The target is a Nitrosopumilus output domain-containing protein from a Thermoprotei archaeon, and the sequence used here may be just one domain of it. Its binding site is mostly helical, a largely hydrophobic surface with polar and basic residues along its edges. The binder is a 112-residue nanobody, numbered sequentially along the chain rather than by an antibody scheme.

Target sequence: MSEKRELVRNFLKEVLSEVFAPSFYVVLEYHTSKMLGEDFADCLMRDPRKAYEIMTKVLNSEYTVHILDSLVSRHLESLGIDIKDSIMKLKEGDNKLIILAAEKYFKLRRRK

Starting nanobody: EVQLVESGGGLVQAGGSLRLSCVASGITELIISSAWYRQPPGNERDWVATIVGDFILYADSVKGRFTVSRDNAKNTLYLQMNSLEPEDTATYYCWDILRRIWGQGTLVTVSS

Backbone model:
Amino acid sequence: MSEKRELVRNFLKEVLSEVFAPSFYVVLEYHTSKMLGEDFADCLMRDPRKAYEIMTKVLNSEYTVHILDSLVSRHLESLGIDIKDSIMKLKEGDNKLIILAAEKYFKLRRRK
Amino acid sequence: EVQLVESGGGLVQAGGSLRLSCVASGITELIISSAWYRQPPGNERDWVATIVGDFILYADSVKGRFTVSRDNAKNTLYLQMNSLEPEDTATYYCWDILRRIWGQGTLVTVSS
């Protein structure tokens, strides 16, 4: 349980830094801490819909969240990981794809 | 065939301003997910700012002095640089996040 949470946390820190902005995960953590008193990875594991709502609030629109999802999916594809919509599935209460993506990502990181 | 071309660099005195442009050629789609980076002489490339959809994030070192904007009609990304300091001296690059394409760079030199 906590191992999967740490994988997802580190996956988001690295991938969002790479495809979006180096400080973006800090922005997510700030807003999650302010609103809920917990970190973003905990929120994502417990309540994926709430994590999606926080992302939408931080990014100011679902349109931008959709773009971010596309950037993450493209990045994973470039690494040979065939997982799409991992962020958009959070809107449906489903964190299984982002957990799987994190697991596959760290298996492949050795060659980075 | 897709290329990013930066322009607007040059020599400016400390306290001055410059506006950099980044134009994509070889495509008709809008540049929706982009970033500005800079490489000071003899140093590594540093992140400056990211724009994705309507969301913009800046490095702490440029926040309040630099502004990113996008002109959708011209498919052009801008970096407005105000209150320039000698440490802003660098070659500035635009980066297309989705396509993973760097521009050729434009040199900005800030003299004391």

On the target, the site takes in V19, F20, S23, F24 and V27, along with the loop residues A21 and P22. It continues through V58, L59 and loop residue S61 to a helical stretch running from Y63 to S78.

Every structure and binding effect described here comes from computation, not from experiment. Each candidate mutates the nanobody and is compared with the reference, meaning the best design so far, which is initially the starting sequence.

The first candidate carries G53P in CDR2, where glycine only grazes the target's Y63, T64 and I67. The variant shows far poorer predicted binding. No reliable pose emerges, so its contacts cannot be read. Glycine allows many backbone angles and proline very few, so the loop probably cannot keep its shape.

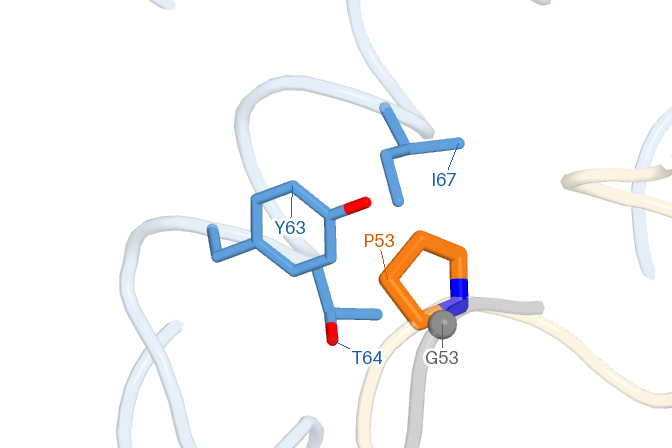
G53P laid onto the reference pose near target Y63, T64 and I67, with the old side chain gray, the new one orange and target residues blue. These views use one predicted model apiece and draw its polar contacts as dashes; some don't hold up in repeat predictions, and the text doesn't count them.

Next comes T50I, also in CDR2. The threonine packs against target F20 and hydrogen-bonds to its backbone. According to the prediction, the variant binds far worse than the reference, and its placement is uncertain. Isoleucine keeps threonine's branched shape but adds bulk and lacks the hydroxyl, so it may leave a target backbone group without a partner.

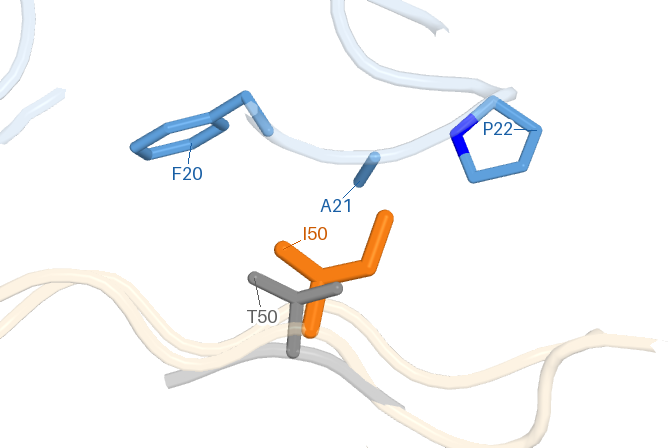
T50I laid onto the reference pose, with target F20, A21 and P22.

V52Y replaces a CDR2 valine nestled against the target's F20 and I67. Predicted affinity falls far below that of the reference, and the model cannot settle on a bound arrangement. A tyrosine ring is likely too large for the space between these two hydrophobic side chains.

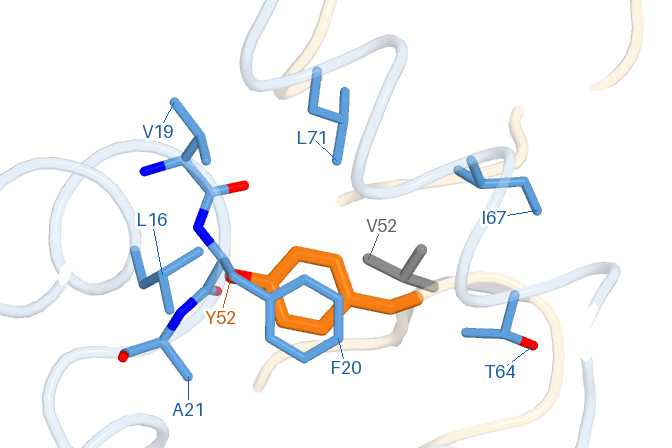
V52Y laid onto the reference pose, among target residues including V19, F20, I67 and L71.

In CDR3, R100H changes an arginine that hydrogen-bonds to target H75. This candidate underperforms the reference in the prediction and yields no trustworthy pose. Histidine is shorter, stiffer and mostly uncharged, any of which could make it a poor substitute at this polar edge.

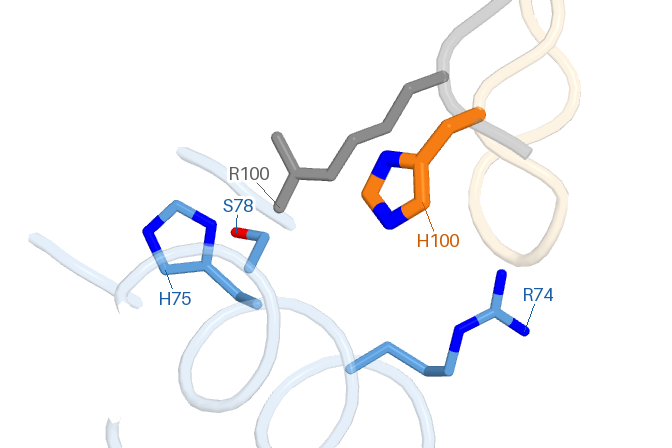
R100H beside target R74, H75 and S78.

T50Y and V52I together alter two CDR2 residues that meet target F20: the threonine bonded to its backbone and the valine that also touches I67. The pair shows much poorer predicted binding, with no dependable pose. Both mutations add bulk around F20, which suggests crowding, although this candidate cannot divide the blame between them.

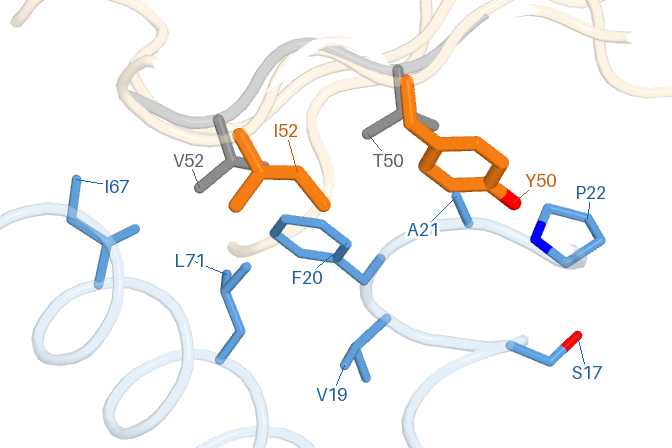
T50Y and V52I laid onto the reference pose, with target residues including F20, A21, P22 and I67.

Another CDR2 pair is F55L with L57G. The phenylalanine lies against the target's F20, F24, V58 and L59, while the leucine covers S23, F24 and V27. The prediction has this variant binding far worse than the reference and gives it no clear position. Both side chains shrink, plausibly leaving the hydrophobic patch around F24 underfilled, but their separate effects are unknown.

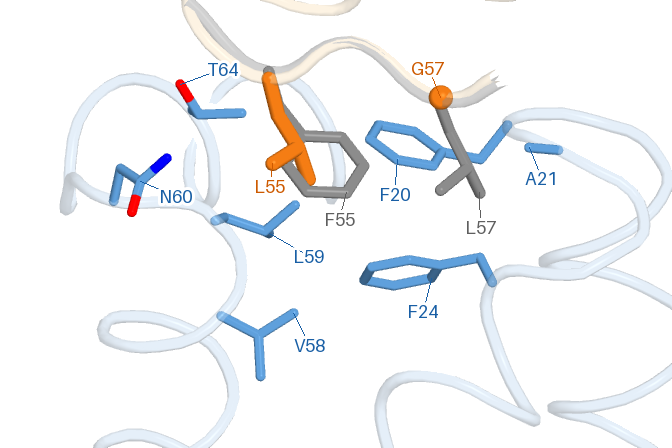
F55L and L57G laid onto the reference pose, near target residues including F20, F24, V58 and L59.

R100K returns to the CDR3 arginine and its hydrogen bond with target H75. Predicted affinity stays about level, and the reference is kept. The lysine merely brushes H75 and S78, so that hydrogen bond appears dispensable. Given the histidine result, a long, flexible, positively charged side chain may matter more here than any particular contact.

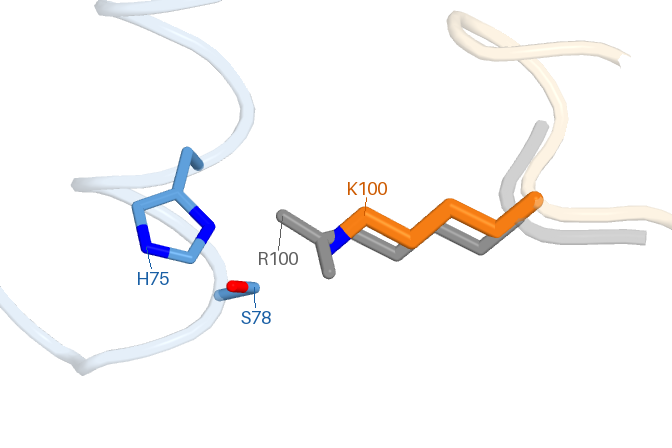
R100K beside target H75 and S78.

In CDR1, S33Y replaces a serine that rests against target L71. The candidate is predicted to underperform the reference by a wide margin, and it cannot be placed with confidence. Tyrosine can pack well with leucine when there is room, but a position that a serine already bridges probably offers too little.

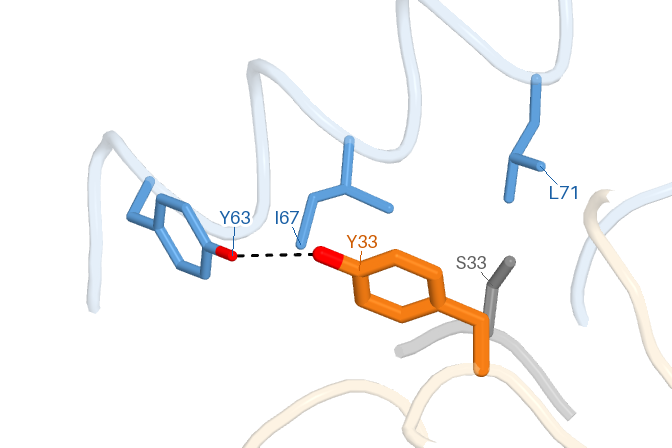
S33Y with target Y63, I67 and L71.

F55Y and R100V change the CDR2 ring that contacts target F20, F24, V58 and L59, and the CDR3 arginine bonded to H75. The variant shows far poorer predicted binding and has no convincing pose. Tyrosine may push a hydroxyl into hydrophobic surroundings, and valine gives up both length and charge. Either or both could be responsible.

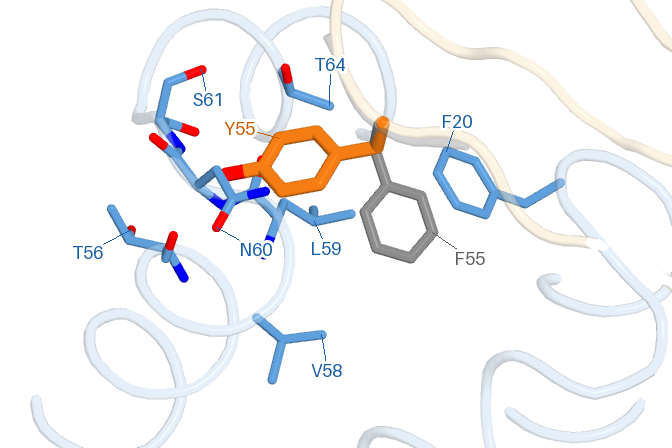
F55Y laid onto the reference pose, near target residues including F20, V58, L59 and T64.

L98F changes a CDR3 leucine that lies on the target's L71 and R74. According to the prediction, the variant binds better than the reference, so L98F is carried forward. The phenylalanine meets the same two residues. Its broad, flat ring probably covers L71 and the long side chain of R74 more fully, showing how a contact can improve without gaining partners.

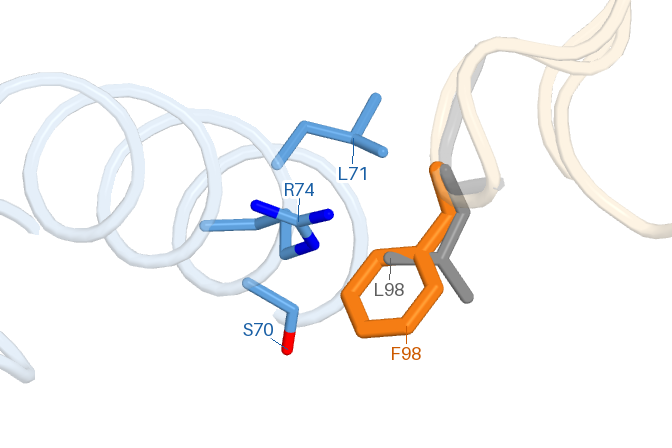
L98F against target S70, L71 and R74.

L57N acts on a CDR2 leucine that, in the new reference, contacts target V27. Predicted affinity is diminished. The asparagine forms a hydrogen bond to target S23 but gives up the packing on V27. A hydrogen bond near the surface competes with water, so it may not repay the loss of a hydrophobic contact.

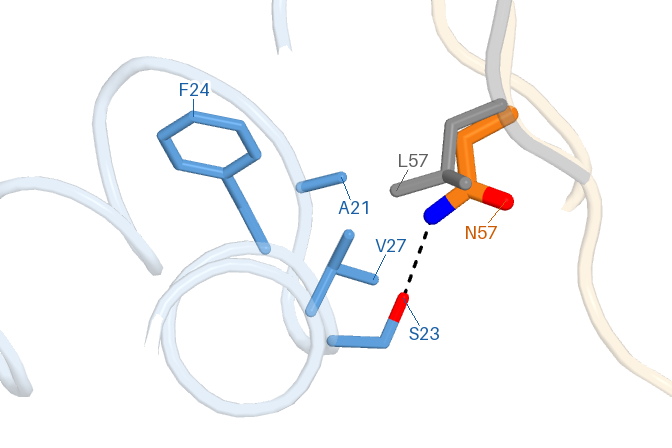
L57N with target A21, S23, F24 and V27.

S34N changes a CDR1 serine that has no consistent contact with the target. This candidate outperforms the reference in the prediction and takes its place, so S34N joins L98F. The asparagine makes no consistent contact either, leaving the gain unexplained by the interface. An effect on the nanobody's own loops is possible.

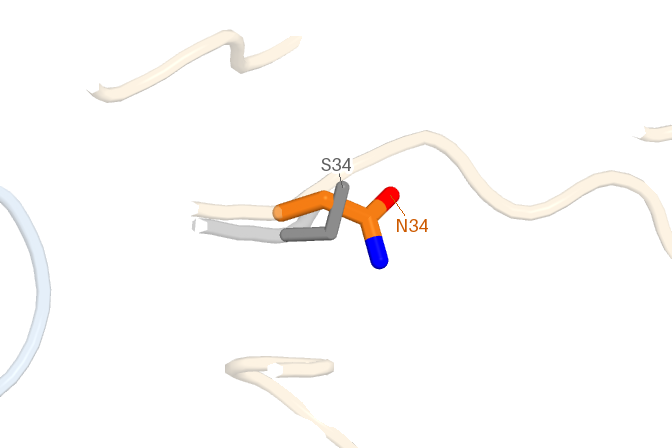
S34N, with no target residue close enough to be drawn.

G53N and I97L combine mutations in CDR2 and CDR3. The glycine only skims target Y63, T64 and I67, while the isoleucine packs against V19 and L71. The variant shows far better predicted binding and becomes the reference, with both mutations retained.

Nanobody N53 now lies against Y63 and hydrogen-bonds to T64, while L97 keeps L71 but no longer reaches V19. Elsewhere, nanobody T50 gains contact with target A21, and S33 loses L71. Asparagine tolerates many of the backbone angles that glycine adopts, so it may add contacts without straining the loop. That is an appealing explanation, but neither mutation is tested alone, and the credit belongs to the pair.

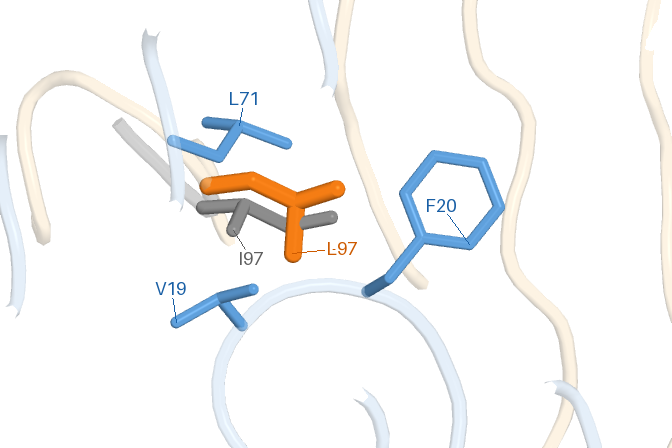
I97L with target V19, F20 and L71.

L30P and N53P replace a CDR1 leucine with no lasting target contact and the CDR2 asparagine that engages Y63 and T64. According to the prediction, this variant binds far worse than the reference, and no credible pose is found. Two prolines could distort two loops, and the one at position 53 also removes the side chain that bonds to T64.

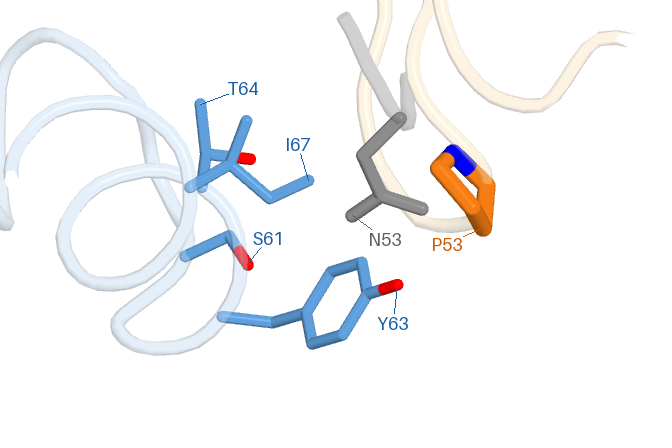
N53P near target S61, Y63, T64 and I67.

The next candidate makes N53P alone, replacing the same partner of target Y63 and T64. Predicted affinity drops far below that of the reference, again without a reliable pose. This proline is therefore enough for a large loss without L30P. Since proline also fares badly in place of glycine, its backbone restriction is a likelier common cause than the missing hydrogen bond.

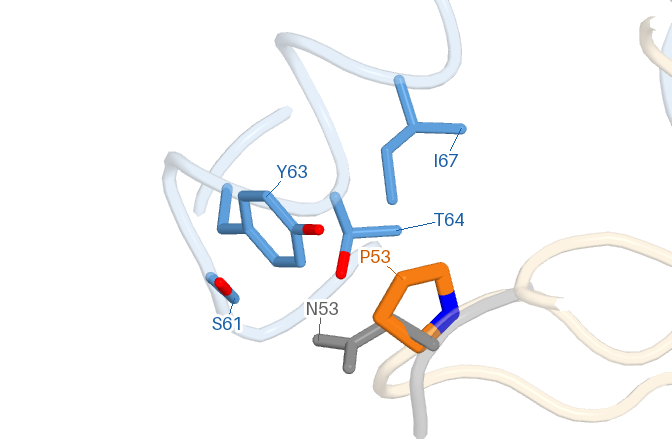
N53P laid onto the reference pose, with target S61, Y63, T64 and I67.

In CDR3, L97I and F98I alter the leucine on target L71 and the phenylalanine that now spans S70, L71 and R74. The candidate is predicted to underperform the reference greatly. Nanobody I97 still touches L71, but I98 trades the ring's packing for a backbone hydrogen bond to R74. Nanobody R100 also no longer sits close to the like-charged R74, yet that relief does not rescue the design. Losing the ring is a plausible cause, consistent with L98F, though the return to isoleucine at position 97 may contribute.

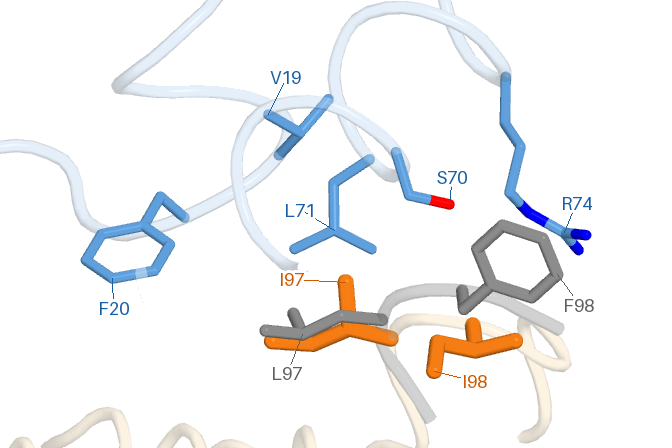
L97I and F98I with target V19, F20, S70, L71 and R74.

V52I adds one carbon to the CDR2 valine, which in this reference contacts target F20, T64 and I67. The variant shows poorer predicted binding. Isoleucine keeps all three partners and adds L71, but its neighbors shift: nanobody T50 and L57 pick up packing on F20 while losing A21 and V27, respectively. As with tyrosine, the extra volume seems to disturb a snug fit, so an added contact need not be a gain.

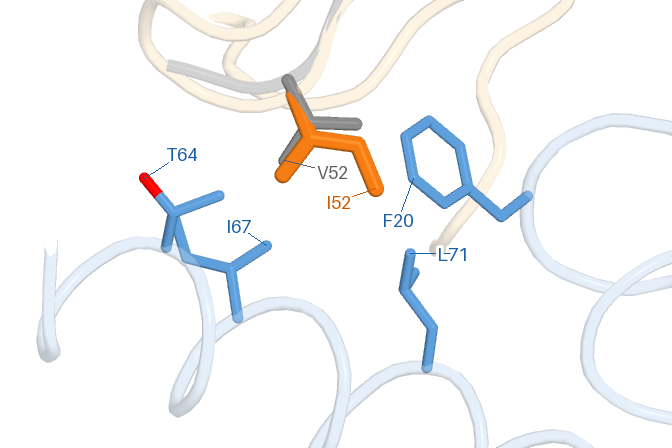
V52I among target F20, T64, I67 and L71.

I56K changes a CDR2 isoleucine that makes no regular contact with the target. According to the prediction, the variant binds about as well as the reference, and the mutation is not adopted. The lysine also stays clear of the target. This side chain probably points away from the interface, which would explain why it tolerates a charge.

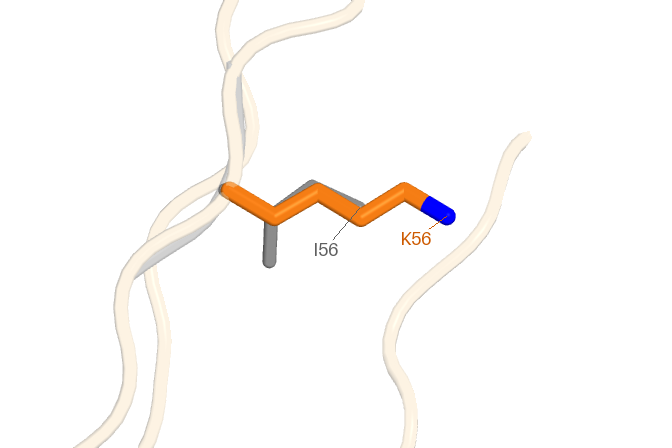
I56K, with no target residue near enough to be drawn.

The best design overall carries S34N, G53N, I97L and L98F. It is predicted to bind far better than the starting nanobody, and its interface is modelled with confidence.

Final nanobody: EVQLVESGGGLVQAGGSLRLSCVASGITELIISNAWYRQPPGNERDWVATIVNDFILYADSVKGRFTVSRDNAKNTLYLQMNSLEPEDTATYYCWDLFRRIWGQGTLVTVSS

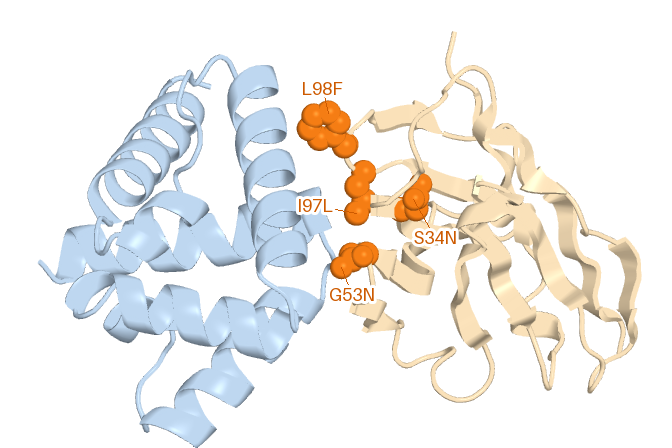
The whole final complex, with the target pale blue, the nanobody pale orange and side chains that differ from the start shown as orange spheres.

For this target, the predictions favor a closely fitted CDR2 around the target's F20. That means a small hydrogen-bonding threonine at nanobody position 50 for the F20 backbone, and a compact valine at 52 against F20, T64 and I67. A hydrophobic leucine at 57 covers A21, F24 and V27. Phenylalanine at 55 fills the patch formed by F20, F24, V58 and L59, although its replacements are tested only in pairs. Nanobody W47 on target A21 and P22, and I32 on I67, add packing whose importance is untested.

Along the target helix from Y63 to S78, the predictions favor asparagine at nanobody position 53, facing Y63 and T64, in combination with leucine at 97 on L71. They also favor an aromatic ring at 98 across S70, L71 and R74, and a long basic residue at 100 near H75, despite the neighboring charge of R74. Asparagine at 34 is preferred for reasons the contacts do not reveal. The changes they disfavor are proline at 53, extra bulk at 33, 50 or 52, histidine at 100, and giving up hydrophobic packing at 57 for a surface hydrogen bond.